Redesigning a minibinder against a MipA/OmpV family protein

The target was a MipA/OmpV family protein from Vibrionaceae: MKNLMRGMRVSIPLLVLSAPVLAQEQYQDYAFVGAGVTYGESAFSTDGAKAGIEPSLFYNGKYGFIDGSLANYSLTPWLGLSGNLRFAEVSDDFDDIPRGIKNRDGNADLGITVGTVGARLTYLQDVTNVHDGYEIQLHLGRAFDTPFDQWVLSPYVEVDYRSKKLSQHLYNVSAQESAASGLAQFDAEETWVYKAGLISLYDITEQWLAIAKVEFEHHDSNSPLIQNDLAWQISLGGAYKF

The starting minibinder had this sequence: MISIRTLKSFLRILLPYVKANAALDKRALKRSGAGSSKSKRRKQQIEEDQEMIEPLEAILEALDELEA

All structures and changes in binding described here were predicted by computation, not measured.

Round one made the replacements Ile2Pro and Arg42Ile. Ile2, in the binder's opening loop, had rested against target Ile136. Arg42, in the second helix, had formed a salt bridge with target Asp145 while sitting near the like charge of target Arg142. This binder was predicted to outperform the starting design by a wide margin, and it became the parent for the next round. Pro2 reached target Tyr123 and Tyr134 as well as Ile136, while Ile42 made no lasting contact. A rigid ring among aromatic side chains may have helped, as may relief from charge repulsion, but the two effects were not separated.

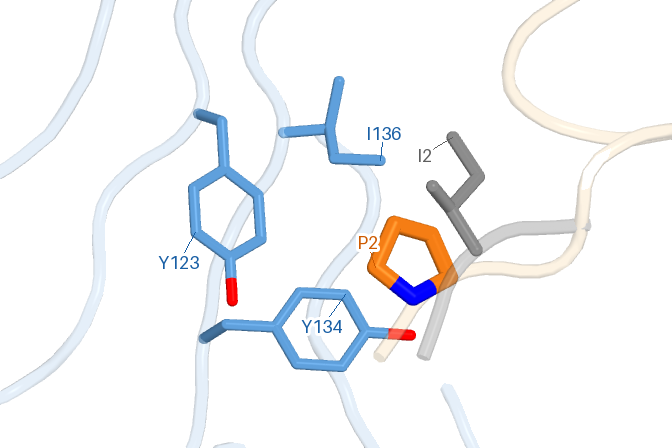
Ile2Pro is shown with the old side chain in gray, the new one in orange, and target Tyr123, Tyr134 and Ile136 in blue. Here and below, any dashes link polar atoms that lie close in one sampled model; the text follows the consensus of the predictions, so the two can differ.

Round two put Phe10Leu, Leu11Phe and Tyr17Ser into the first helix. Phe10 had touched target Leu121, Ile136, Leu138, Tyr161 and Trp192, with binder Leu11 also meeting Leu121. Tyr17 had lain on target Ala119 and Leu140 and hydrogen-bonded to the Gly141 backbone. Carrying these replacements, the binder was predicted to bind worse than the parent. Its pose shifted, and although Phe11 added target Val114, Leu10 lost target Tyr161 and Ser17 kept only target Leu140. Removing two aromatic rings probably left the target's strands less well covered.

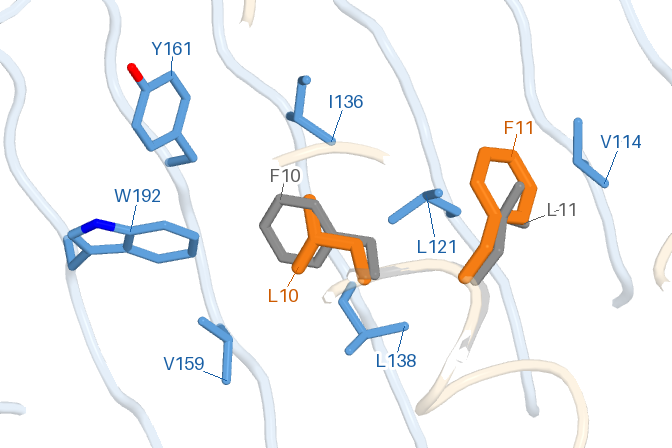
Phe10Leu and Leu11Phe appear with target residues including Val114, Leu121, Tyr161 and Trp192.

Round three combined Phe10Ile, Ile13Met and Gln44Arg. Phe10 had occupied its hydrophobic patch, nearby Ile13 had touched target Leu138, and Gln44 in the second helix had grazed target Asp29. The result was expected to be a far weaker binder than the parent. Met13 kept its contact and Arg44 hydrogen-bonded to target Tyr27, but Ile10 fell short of target Tyr161 and binder Leu14 lost target Arg120. A short, branched side chain may have been a poor substitute for the ring at position 10.

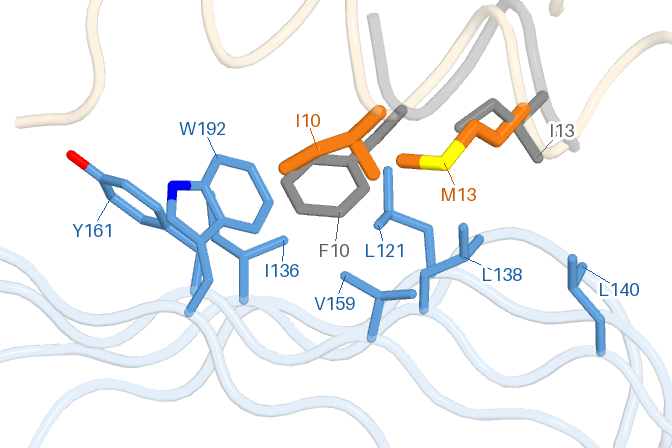
Phe10Ile and Ile13Met are drawn with target Leu121, Ile136, Leu138, Tyr161 and their neighbors.

Round four tried Pro2Leu, Phe10Tyr and Met52Val. Pro2 and Phe10 had held their adjoining patches around target Ile136, while Met52 in the second helix had spanned target Trp78, Gly115 and Thr116. In this variant, the modelled hold on the target was weaker than the parent's. The binder moved, Leu2 kept only target Ile136, Tyr10 lost target Leu138 and Tyr161, and Val52 kept only target Trp78. The added hydroxyl may have suited the oily patch poorly, though packing thinned at all three sites.

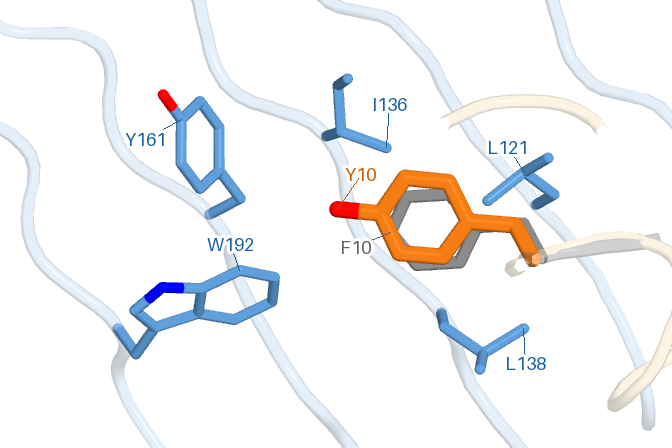
Phe10Tyr is shown near target Leu121, Ile136, Leu138, Tyr161 and Trp192, with the old binder laid onto the new pose.

Round five paired Pro2Leu with Val18Phe. Pro2 had touched target Tyr123, Tyr134 and Ile136, and Val18 in the first helix had only brushed target Ala119. With this pair, the predicted hold loosened relative to the parent. Phe18 settled on target Thr116 and Ala119, while Leu2 gained a backbone hydrogen bond to target Tyr134 but lost Tyr123. These contacts did not readily explain the decline, although proline's stiffness may have mattered.

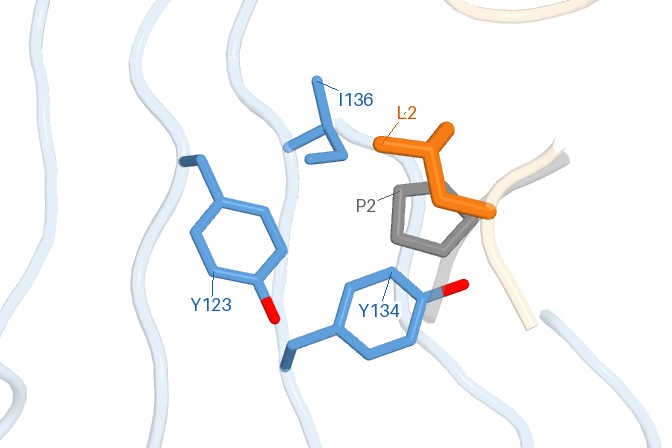
Pro2Leu appears beside target Tyr123, Tyr134 and Ile136.

Round six introduced Asp25Thr and Glu51Arg. Asp25 in the first helix had formed a salt bridge with target Arg142, and Glu51 in the second had skimmed target Pro77 and Trp78. This binder was predicted to underperform the parent. Thr25 hardly reached target Arg142, and Arg51 stayed as peripheral as the glutamate had been. Losing the charge pair was the likeliest cause.

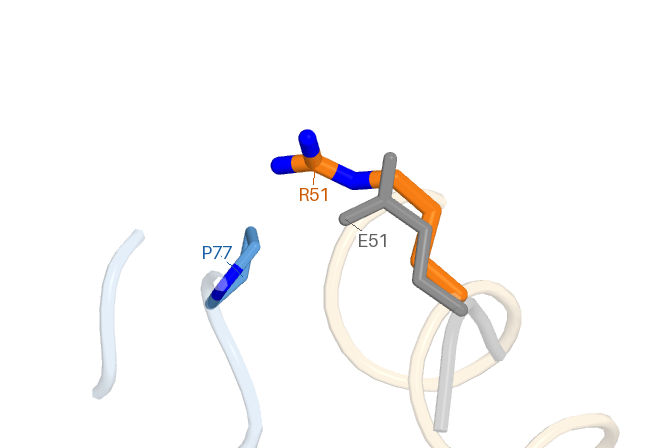
Glu51Arg is drawn next to target Pro77.

Round seven brought Pro2Phe, Gln44Ser and Pro55Val. Pro2 had sat against target Tyr123, Tyr134 and Ile136, Gln44 had been marginal, and Pro55 in the second helix had leaned on target Trp78. Carrying all three, the binder was computed to bind worse than the parent. In a shifted pose, Phe2 traded target Tyr123 for Tyr161, Ser44 had no stable partner, and Val55 stayed on target Trp78. Binder Lys38 and Arg41 both lost target Asp145, so the cost may have extended beyond the replaced sites.

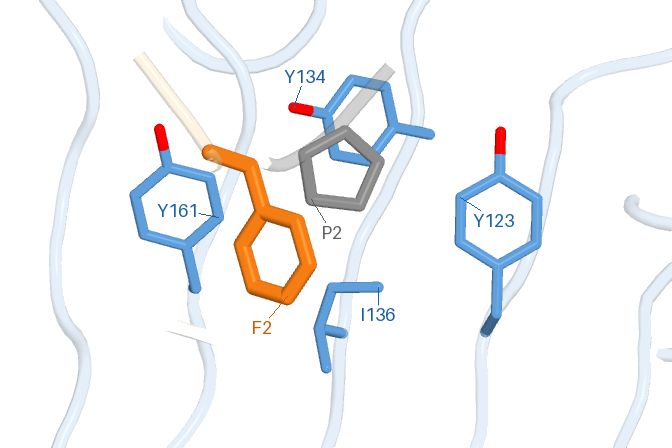
Pro2Phe is shown among target Tyr123, Tyr134, Ile136 and Tyr161.

Round eight made Leu11Glu, Leu24Val and Leu56Gln. In the first helix, Leu11 had met target Leu121 and Leu24 had lain along target Arg142. In the second, Leu56 had grazed target Val114. This design was expected to be a much weaker binder than the parent. The pose changed, Val24 nearly lost target Arg142, Glu11 remained against target Leu121, and Gln56 brushed target Val114 and Gly115. Pressing charged or polar groups onto a nonpolar surface probably cost them water without offering hydrogen bonds in return.

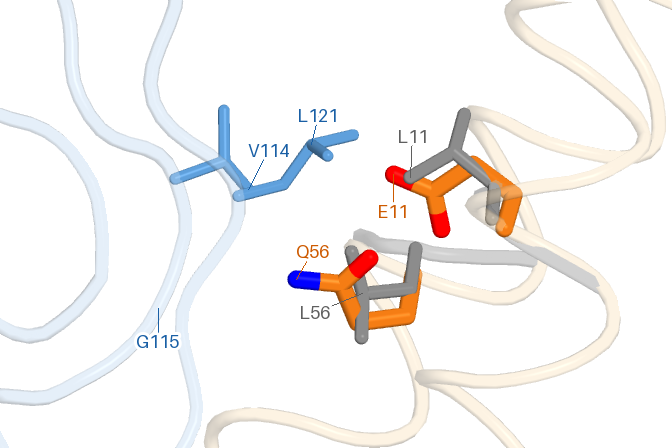
Leu11Glu and Leu56Gln appear with target Val114, Gly115 and Leu121.

Round nine tested Met1Ile, Arg41Asn and Met52Leu. Met1, at the binder's tip, had skimmed target Tyr134. Arg41 in the second helix had paired with target Asp145, and Met52 had covered target Trp78, Gly115 and Thr116. In this variant, the predicted hold was weaker than the parent's. The binder repositioned, with Ile1 still marginal, Asn41 lacking the salt bridge and Leu52 missing target Thr116. Either loss, or the movement itself, could have contributed.

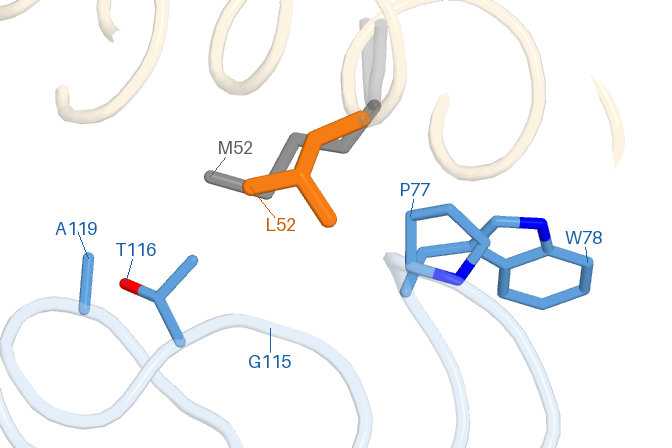
Met52Leu is drawn with target Pro77, Trp78, Gly115, Thr116 and Ala119.

Round ten combined Leu14Ile, Asn21Leu and Arg41Met. In the first helix, Leu14 had contacted target Ala119, Arg120 and Leu138, and Asn21 had made a backbone hydrogen bond with target Arg142. Arg41 had bridged to target Asp145. With these replacements, the modelled hold loosened sharply compared with the parent. The pose moved, Ile14 exchanged target Ala119 for Leu140, Leu21 merely rested on target Arg142, and Met41 found no steady partner. Altered packing and lost polar links plausibly added up.

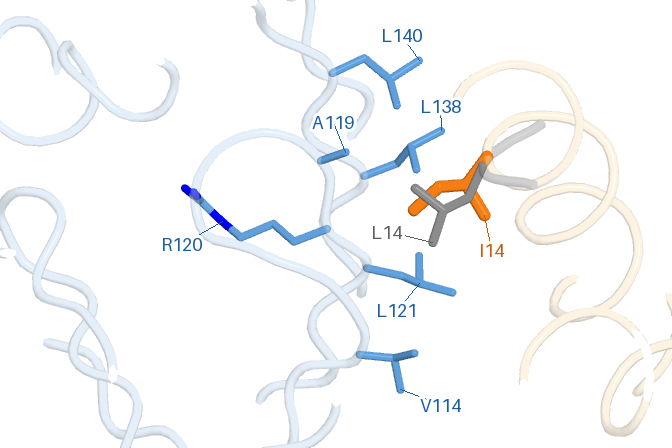
Leu14Ile is shown with target residues including Ala119, Arg120, Leu138 and Leu140.

Round eleven made Thr6Leu, Tyr17Phe and Pro55Gly. Thr6 in the first helix had scarcely reached target Ile136, Tyr17 had joined target Ala119, Leu140 and the Gly141 backbone, and Pro55 had touched target Trp78. This binder was predicted to outperform the parent and took its place, carrying all three replacements forward. Leu6 nestled against target Ile136, Tyr161 and Trp192, Phe17 covered target Ala119, Leu140 and Gly141 without the hydrogen bond, and Gly55 made only faint contact. Binder Leu24 gained target Phe144 and binder Ile59 gained target Val114. Broader hydrophobic packing seemingly outweighed the losses, which included the salt bridge from Arg41 to target Asp145.

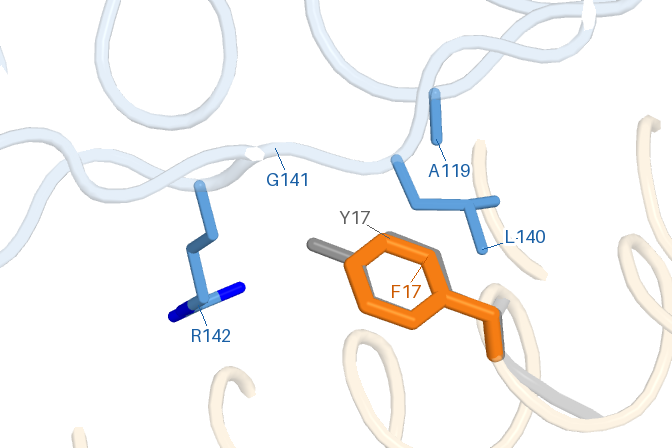
Tyr17Phe appears beside target Ala119, Leu140, Gly141 and Arg142.

Round twelve placed Lys40Val, Glu51Met and Met52Thr in the second helix. Lys40 had lacked a stable contact, Glu51 had skimmed target Pro77 and Trp78, and Met52 had spanned target Trp78, Gly115 and Thr116. Carrying these, the binder was predicted to bind about like the new parent, which was retained. Val40 stayed free, Thr52 kept only target Trp78, and Met51 settled on target Pro77. That gain may have offset the loss, or methionine's reach at position 52 may not have been essential.

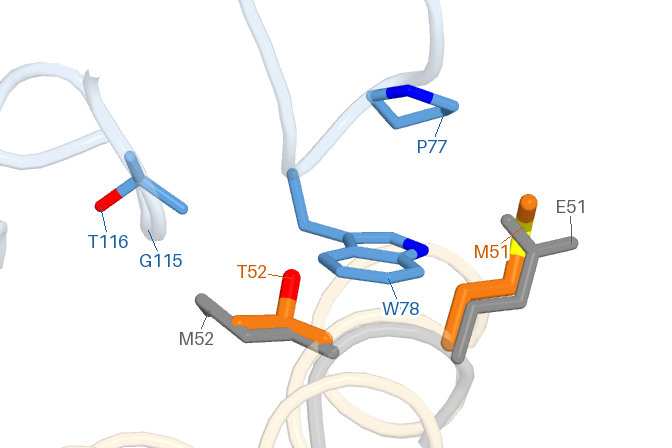
Met52Thr and Glu51Met are drawn with target Pro77, Trp78, Gly115 and Thr116.

Round thirteen tried Gln45Asn and Glu48Leu in the same helix. Gln45 had brushed target Ala23 and Glu25, while Glu48 had held no steady contact. The design was expected to be much the same binder as the parent and was not kept. Asn45 grazed target Ala19 and Leu48 met target Pro77, but binder Leu56 lost target Val114, perhaps an even trade.

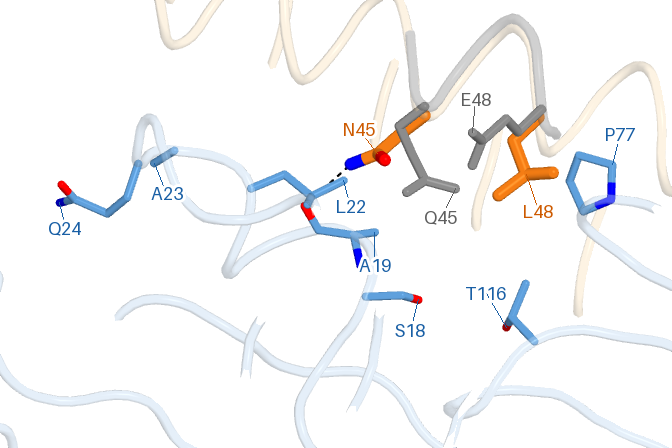
Gln45Asn and Glu48Leu are shown with target residues including Ala19, Ala23 and Pro77.

Round fourteen brought Phe17Met, Gln45Glu and Met52Ile. Phe17 had covered target Ala119, Leu140 and Gly141, Gln45 had been peripheral, and Met52 had lain across target Trp78, Gly115 and Thr116. In this variant, the computed hold was far weaker than the parent's. Met17 kept only target Leu140, Glu45 touched target Val21, and Ile52 lost target Gly115. The pose shifted, and binder Leu6, Leu24 and Ile59 all lost some packing. A flat ring at position 17 may have helped seat the whole binder, though it was never replaced alone.

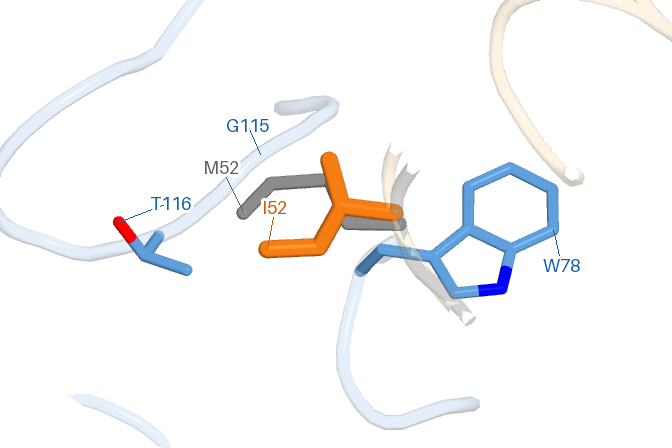
Met52Ile appears with target Trp78, Gly115 and Thr116.

Round fifteen paired Met1Gly with Gln44Ala. Met1 had lightly touched target Tyr123 and Tyr134, and Gln44 had rested on target Tyr27. With both trimmed, the predicted hold was essentially unchanged, and the parent stayed. Gly1 grazed target Tyr134 and Ala44 had no lasting contact, suggesting that neither original side chain contributed much.

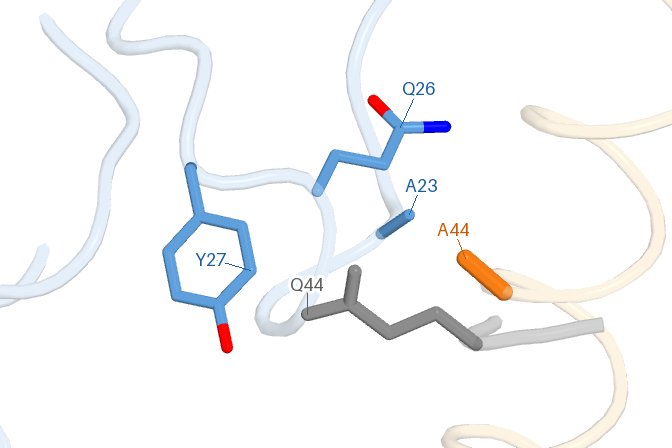
Gln44Ala is drawn near target Ala23, Gln26 and Tyr27.

The best design came from round eleven and carried Ile2Pro, Thr6Leu, Tyr17Phe, Arg42Ile and Pro55Gly. It was predicted to bind far better than the start, through a confidently modelled interface. Its sequence was: MPSIRLLKSFLRILLPFVKANAALDKRALKRSGAGSSKSKRIKQQIEEDQEMIEGLEAILEALDELEA

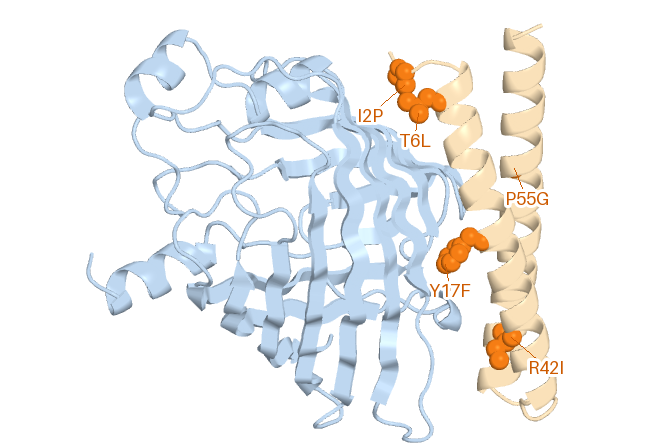
The whole final complex is shown with the target in pale blue, the binder in pale orange, and side chains that differ from the start as orange spheres.

Because replacements always came in groups, the preferences at single positions remained inferences. Above all, the predictions favored a continuous hydrophobic face against the target's strands. On the binder, that meant proline at position 2, leucine at 6, phenylalanine at 10 and 17, and aliphatic side chains at 11, 13 and 14. Around target Arg142, they favored keeping binder Asn21, Leu24 and the negatively charged Asp25. In the binder's second helix, nonpolar Met52, Leu56 and Ile59 covered the region of target Trp78 and Val114, Lys38 paired with target Asp145, and position 42 was uncharged.

Binder positions 1, 40, 44, 45, 48 and 51 tolerated some change, as did 52 in one combination, but extra contact with target Pro77 brought no net predicted gain. The predictions went against designs that replaced Pro2 or Phe10, removed the ring at 17, put a charge at 11, or gave up the salt bridge to target Arg142.